# Substitutions in a minibinder against ribosomal protein uS17

An isoleucine on a β-strand marks this site on bacterial uS17, a protein of the small ribosomal subunit. Its greasy side chain sits among valines, with acidic and basic residues around them.

Target sequence: MKAKKPESGDGTPAAEREANAAKVRQGIVVSNKGDKSITVRIDIARRHPTYEKIVRRSRTLHAHDERNEAGEGDVVRVVETRPLSKTKRWRLVDVVEKAR

Starting minibinder, 77 residues: GEEDEREDSISTIIAHVRKFRRRLRESPGQSPEALRRAFKDRVRAVKKNDRLDGETVKFAVRILSRILERFLEERER

Modelled complex:
Amino acid sequence: MKAKKPESGDGTPAAEREANAAKVRQGIVVSNKGDKSITVRIDIARRHPTYEKIVRRSRTLHAHDERNEAGEGDVVRVVETRPLSKTKRWRLVDVVEKAR
Amino acid sequence: GEEDEREDSISTIIAHVRKFRRRLRESPGQSPEALRRAFKDRVRAVKKNDRLDGETVKFAVRILSRILERFLEERER
């Protein structure tokens, strides 16, 4: 069956939900010294392979910031995307809280 | 549970950052001393949190310090 927009309000949640299952993460910008690139620290929750228990970790990721709008200390959202470079697999969605 | 309290170090830092920024914004015309007191209070709250390890506390304090510096610079300009 063809996916179809069920409402007139431009919200197409069913089809958009299925097509846009990309991981969106919230984190804090650690560095923005690269042009159009930021380093963001996020929490991850993952099952420990030995304990089979959810274990909290934080890690850093590299994201694309096309407009250089995020600075160190900003709270941002990033989304996983196809690789933009060897290490850059995320892009900036928005800045949630500016440090200033 | 306790697992929930341990899991969200970056989310916990974000919560502290939001509370600190709100306090600074809602205290217009406050002296530099008042701003530094607010900073010390927030740092104490971060350090009281048993769920954050030392490196995460240092990171949080660095972020809060950067926020304070920017607000103080605005007061001076």

In the starting design, binder I10, I13, I14, F59 and I63, from helices 1 and 3, gathered around that isoleucine, target I28. Nearby, the start of helix 1 hydrogen-bonded to target D43, while binder arginines paired with target E72 and E97.

All structures and changes in binding described here came from computation, not experiment. Each variant was compared with the parent sequence, meaning the best design up to that point. Substitutions always refer to the binder.

## S9G and R51F

S9, at the start of helix 1, hydrogen-bonded to target D43, while loop residue R51 had no lasting target contact. With both replaced, predicted affinity decreased, and the variant could not be placed reliably. Glycine may have loosened the start of the helix, but its effect could not be separated from that of R51F.

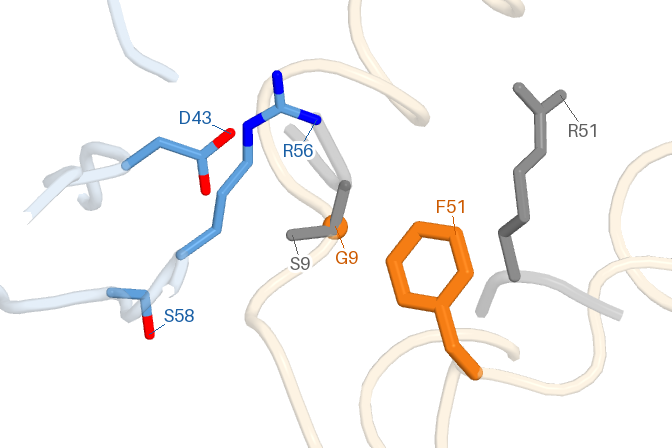
The S9G and R51F variant near target D43, R56 and S58, with old side chains gray, new ones orange and target residues blue, as in all close-ups. Only one of the repeated predictions is pictured each time, with dashes for its possible hydrogen bonds; the text goes by what most predictions agree on, which may be fewer bonds.

## S9P

The same serine, with its hydrogen bonds to target D43, was next changed alone. Proline was predicted to improve binding and was carried forward. P9 gave up those bonds and rested against target R57, while binder R62 gained a salt bridge to target E72. Proline often suits the first turn of a helix, so it may have stiffened this segment while adding a nonpolar contact.

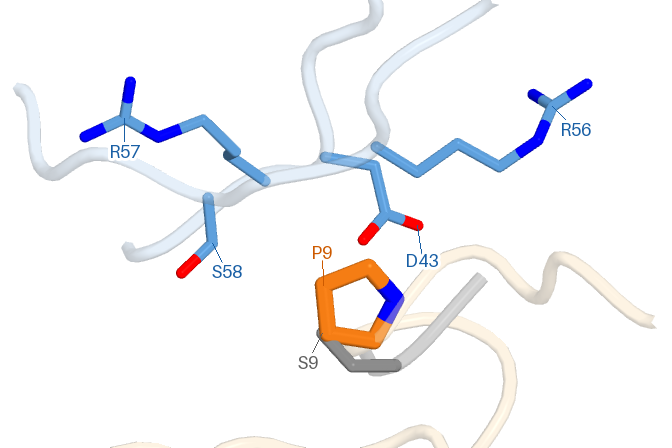
S9P beside target D43, R56, R57 and S58.

## I10H, R21E and F59L

I10 in helix 1 nestled among target G27, I28, R41, I42, D43 and S58. Further along, R21 paired with target E97, and F59 in helix 3 covered target I28, V30 and R41. Computed binding went down sharply, leaving no trustworthy model of the complex. Any of the substitutions could have contributed: histidine brought polarity into a packed spot, glutamate put like charge near target E97, and leucine offered less surface than phenylalanine.

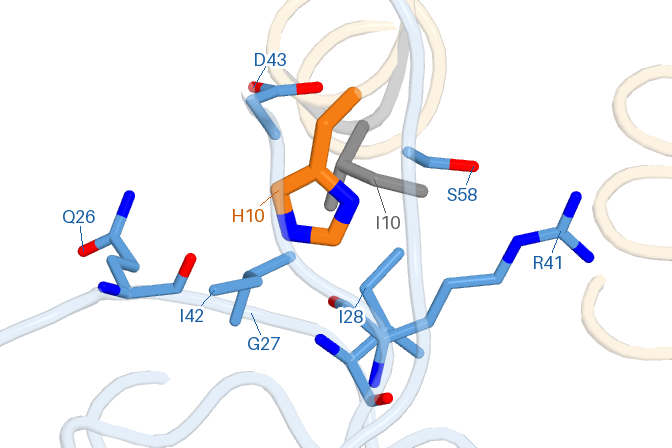
I10H, overlaid on the parent's pose, among target Q26, G27, I28, R41, I42, D43 and S58.

## R6Q, R21F and E55L

R6, in the N-terminal loop, grazed target R56, and E55 in helix 3 grazed target R41. R21 bonded to target E97 and the backbone of target K98. This combination was expected to hurt greatly, and its position on the target was uncertain. Losing the polar bonds of R21 was a plausible cause, though untested alone.

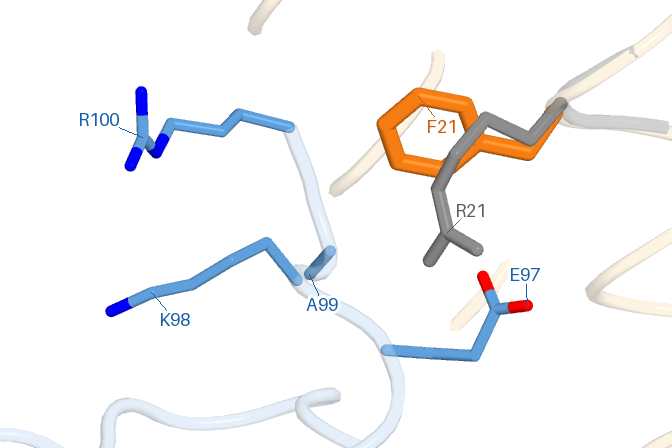
R21F, overlaid on the parent's pose, near target E97, K98, A99 and R100.

## E55D and R66I

Both positions lay in helix 3, where E55 only brushed target R41 and R66 formed a salt bridge with target E72. Predicted affinity increased, and both substitutions were kept. D55 formed a salt bridge with target R41, and I66 still leaned on target E72. Binder R21 and F71 also gained contacts with target R100. With binder R62 already paired to target E72, another arginine may have been dispensable, although neither substitution could be credited individually.

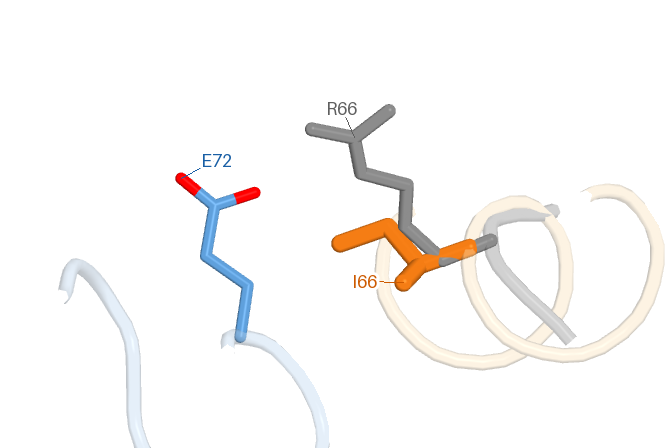
R66I beside target E72.

## I67R

I67, in helix 3, lay against target A99. Arginine here was expected to help, and it joined the parent sequence. R67 kept that contact while adding a salt bridge to target E97 and a hydrogen bond to the backbone of target G73. Its long, charged side chain apparently reached partners that isoleucine could not, outweighing the loss of the contacts that binder R21 and F71 had made with target R100.

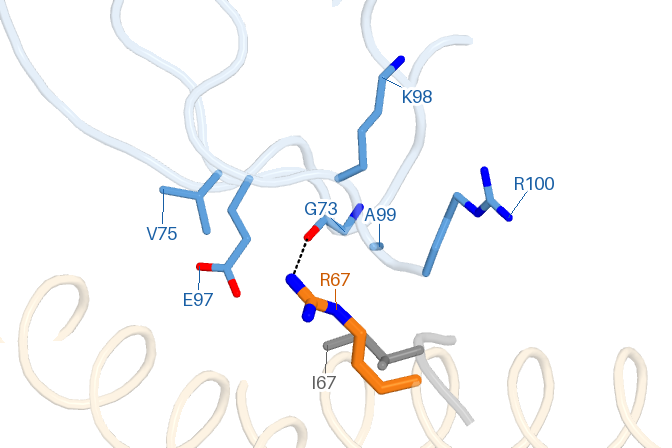
I67R among target G73, V75, E97, K98, A99 and R100.

## D8G, T56D and E74D

Loop residue D8 paired with target R56 but also pressed against the like charge of target D43. In helix 3, T56 skimmed target R41 and S58, and E74 paired with target R100. Computed binding went up, so all three were carried forward.

G8 made only faint contact, D56 formed a salt bridge with target R41 and a hydrogen bond with target S58, and D74 preserved the pairing with target R100. Binder P9 also settled against target S58. Relief of charge repulsion and the new bonds of D56 were both plausible sources of the gain.

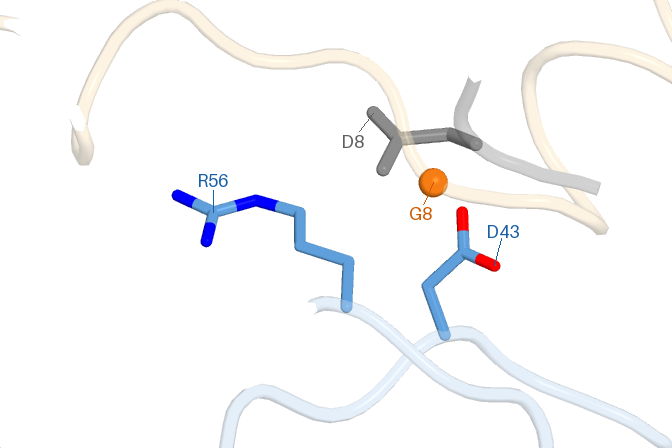
D8G beside target D43 and R56.

## S11M and A45L

S11, in helix 1, hydrogen-bonded to target D43, whereas A45 in helix 2 made no steady contact. Predicted affinity was essentially unchanged, and the parent sequence stayed. M11 retained the backbone bond and traded the side-chain bond for packing against target Q26, perhaps an even exchange. Binder R18 gained a bond to target Q26, binder R70 lost one to the backbone of target A99, and L45 stayed clear of the target.

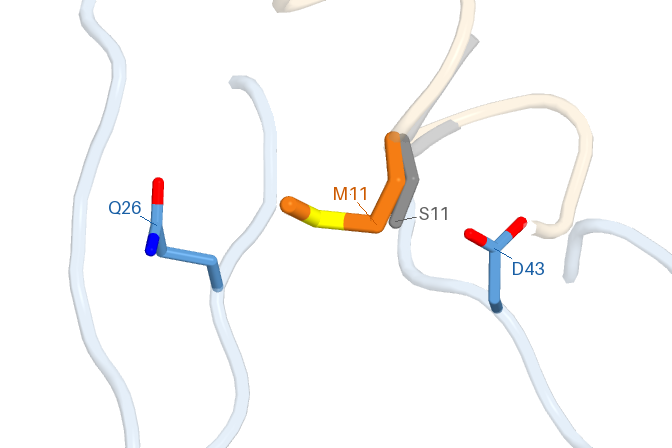
S11M beside target Q26 and D43.

## K40R

K40 sat in helix 2, off the interface. Computed binding held level with arginine, which was not adopted. The charge was conserved, and the new side chain did not engage the target either.

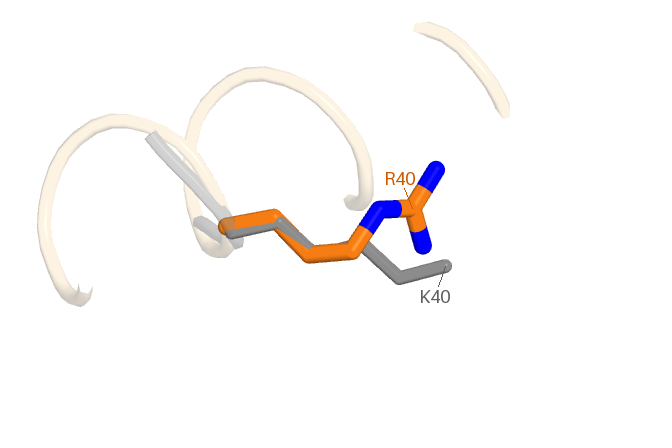
K40R, with no target residue near enough to draw.

## S27A

Loop residue S27 had no persistent partner on the target. Alanine was expected neither to help nor to hurt, probably because it too lay away from the interface, and serine stayed.

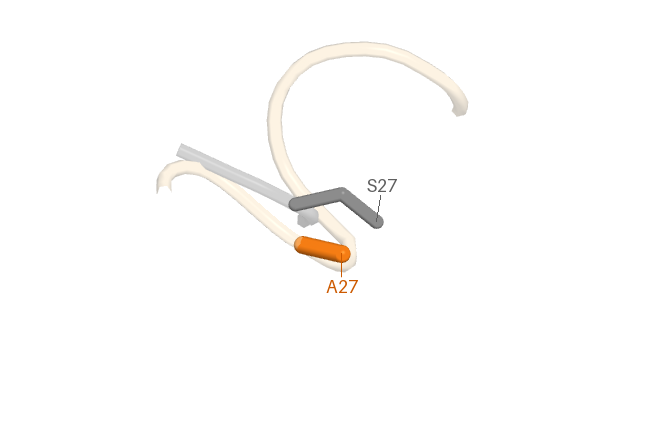
S27A, with no target residue in range.

## S11M and R75L

Here the replacement of S11, bonded to target D43, was combined with that of R75, a helix 3 residue without steady target contact. Predicted affinity hardly moved, and neither substitution was kept. M11 again held its backbone bond and, along with binder R18, reached target Q26, while L75 found no partner. The serine hydroxyl therefore seemed replaceable.

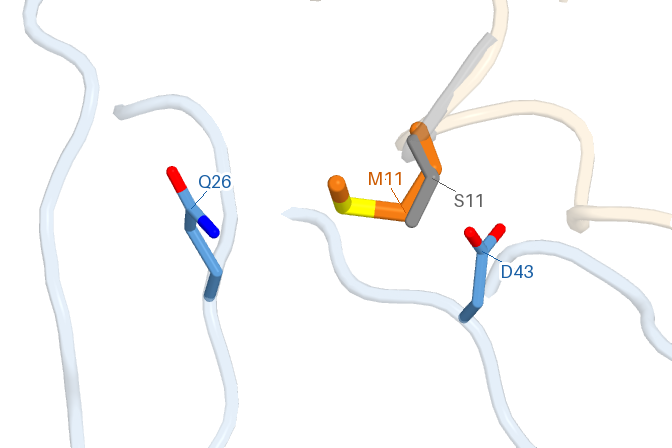
S11M of this variant, with target Q26 and D43.

## D4G, G8E and D74L

In the N-terminal loop, D4 lightly touched target R56, and G8 lightly touched target D43 and R56. D74 held the salt bridge to target R100. These substitutions were predicted to impair binding and were dropped.

G4 remained marginal, but E8 returned a negative charge to the side of target D43, and L74 could only lie against target R100. Binder R6, P9 and R70 also lost contacts, although binder I63 gained one. Renewed repulsion and the missing salt bridge could each have contributed.

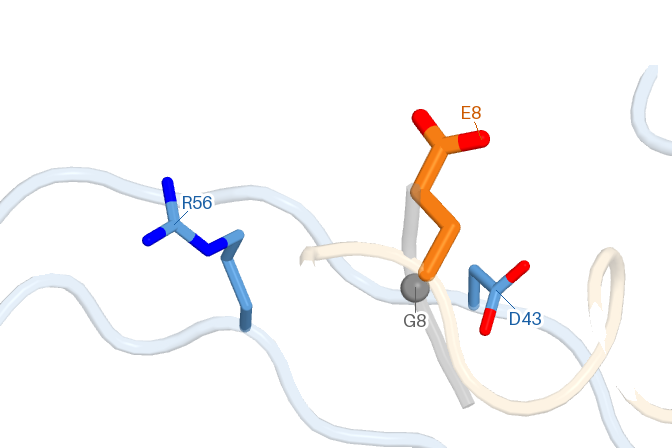
G8E beside target D43 and R56.

## E69R

E69 lay in helix 3 without a stable target contact. Reversing its charge left computed binding about the same, so the parent sequence stood. R69 also stayed off the target, and a new bond from binder R70 to the backbone of target E72 brought no evident benefit.

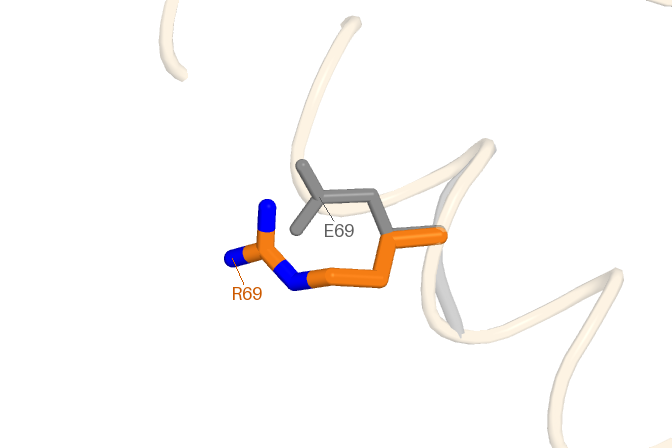
E69R, with no target residue close enough to show.

## R67F

R67 bonded to target E97 and the backbone of target G73 while resting on target A99. Predicted affinity decreased with phenylalanine, and arginine was retained. F67 lay against target K98 and A99 but made neither polar bond, and binder R70 lost its bond to target A99. New contacts from binder D4 and I63 did not compensate. Both nonpolar residues tried here fell short of arginine, suggesting that its charge and hydrogen bonding mattered more than bulk.

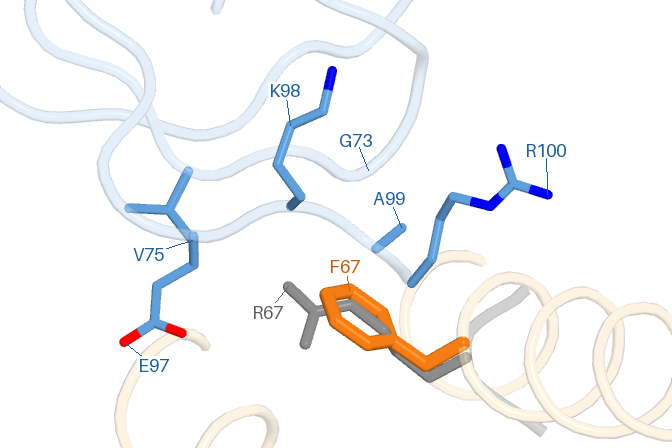
R67F among target G73, V75, E97, K98, A99 and R100.

## R6Q, P9H and D55Y

R6 made a backbone hydrogen bond with target R56, and P9 lay along target R56, R57 and S58. D55 by now only grazed target R41. Computed binding went down steeply, and the variant was discarded.

Q6 lost touch with the target, H9 exchanged the packing of proline for a backbone bond to target D43, and Y55 stacked against and hydrogen-bonded to target R41. Binder R70 again lost its bond to target A99. Removing proline may have undone its earlier benefit, but the other substitutions could have shared the blame.

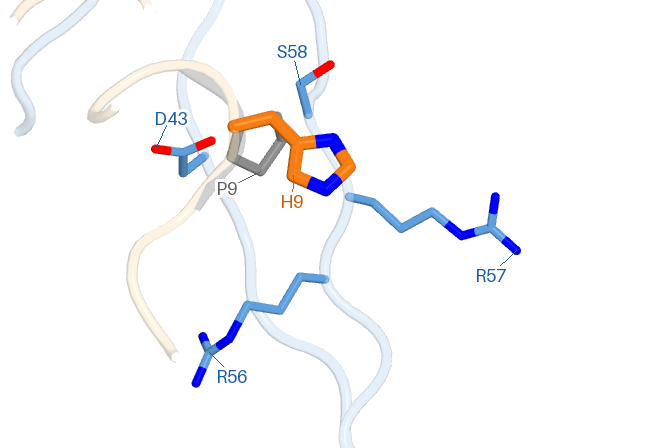
P9H beside target D43, R56, R57 and S58.

## R6Q, E7D and I10W

Loop residues R6 and E7 both met target R56, the former through a backbone bond and the latter only faintly. I10 filled its niche between target I28 and the R41–D43 strand. Predicted affinity decreased drastically, and no dependable arrangement emerged. Tryptophan may have been too large for that niche. However, R6Q appeared only in variants that fared far worse, so it could not be cleared.

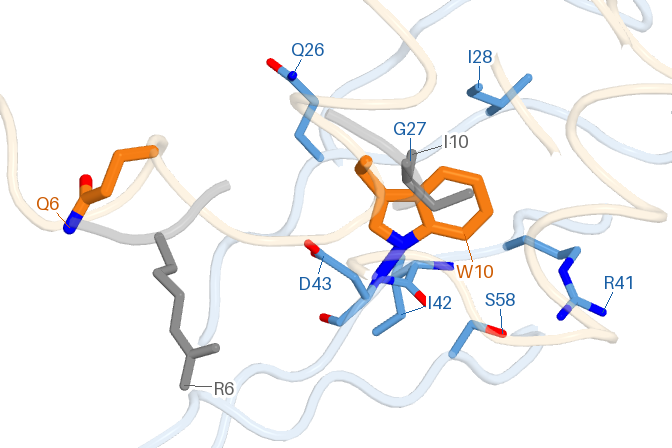
I10W and R6Q with target Q26, G27, I28, R41, I42, D43 and S58.

## E5L and A38I

Neither E5, in the N-terminal loop, nor A38, in helix 2, engaged the target steadily. The pair was predicted to leave binding much as it was and was not kept. Both new side chains stayed off the interface. Binder R6 lost its backbone bond to target R56, which suggested that this bond contributed little.

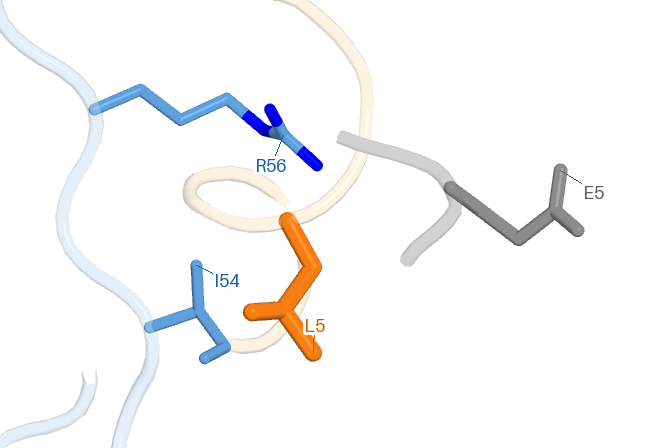
E5L near target I54 and R56, with the parent overlaid on the new pose.

## What the predictions favored

The best design carried D8G, S9P, E55D, T56D, R66I, I67R and E74D. Its predicted binding was far better than that of the start, and its interface was modelled with confidence.

Final sequence: GEEDEREGPISTIIAHVRKFRRRLRESPGQSPEALRRAFKDRVRAVKKNDRLDGDDVKFAVRILSIRLERFLEDRER

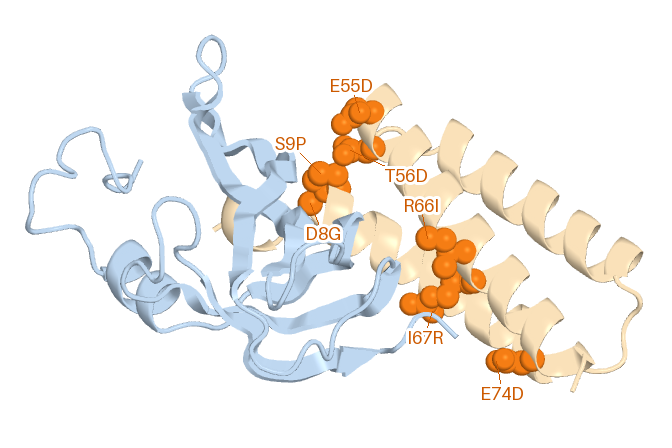
The final complex, with the target pale blue, the binder pale orange and the side chains that differ from the start as orange spheres.

The predictions favored keeping a nonpolar core around target I28, supplied by binder I10, I13, I14, F59 and I63. Backbone bonds from binder positions 10 and 11 to target D43 anchored helix 1, preceded by proline at 9 and an uncharged glycine at 8.

Around that core, they favored complementary charges. Binder R18, R21 and R67 met target E97, and binder R62 met target E72. Binder D56 and D74 paired with target R41 and R100, respectively. The clearest evidence, from single substitutions, supported P9 and R67, whereas the changes tried in helix 2 made little difference.

The predictions argued against a nonpolar side chain at binder position 67. More tentatively, because these substitutions came in groups, they also argued against an acid at 8 beside target D43, histidine or tryptophan at 10, and giving up R6, R21 or the acid at 74.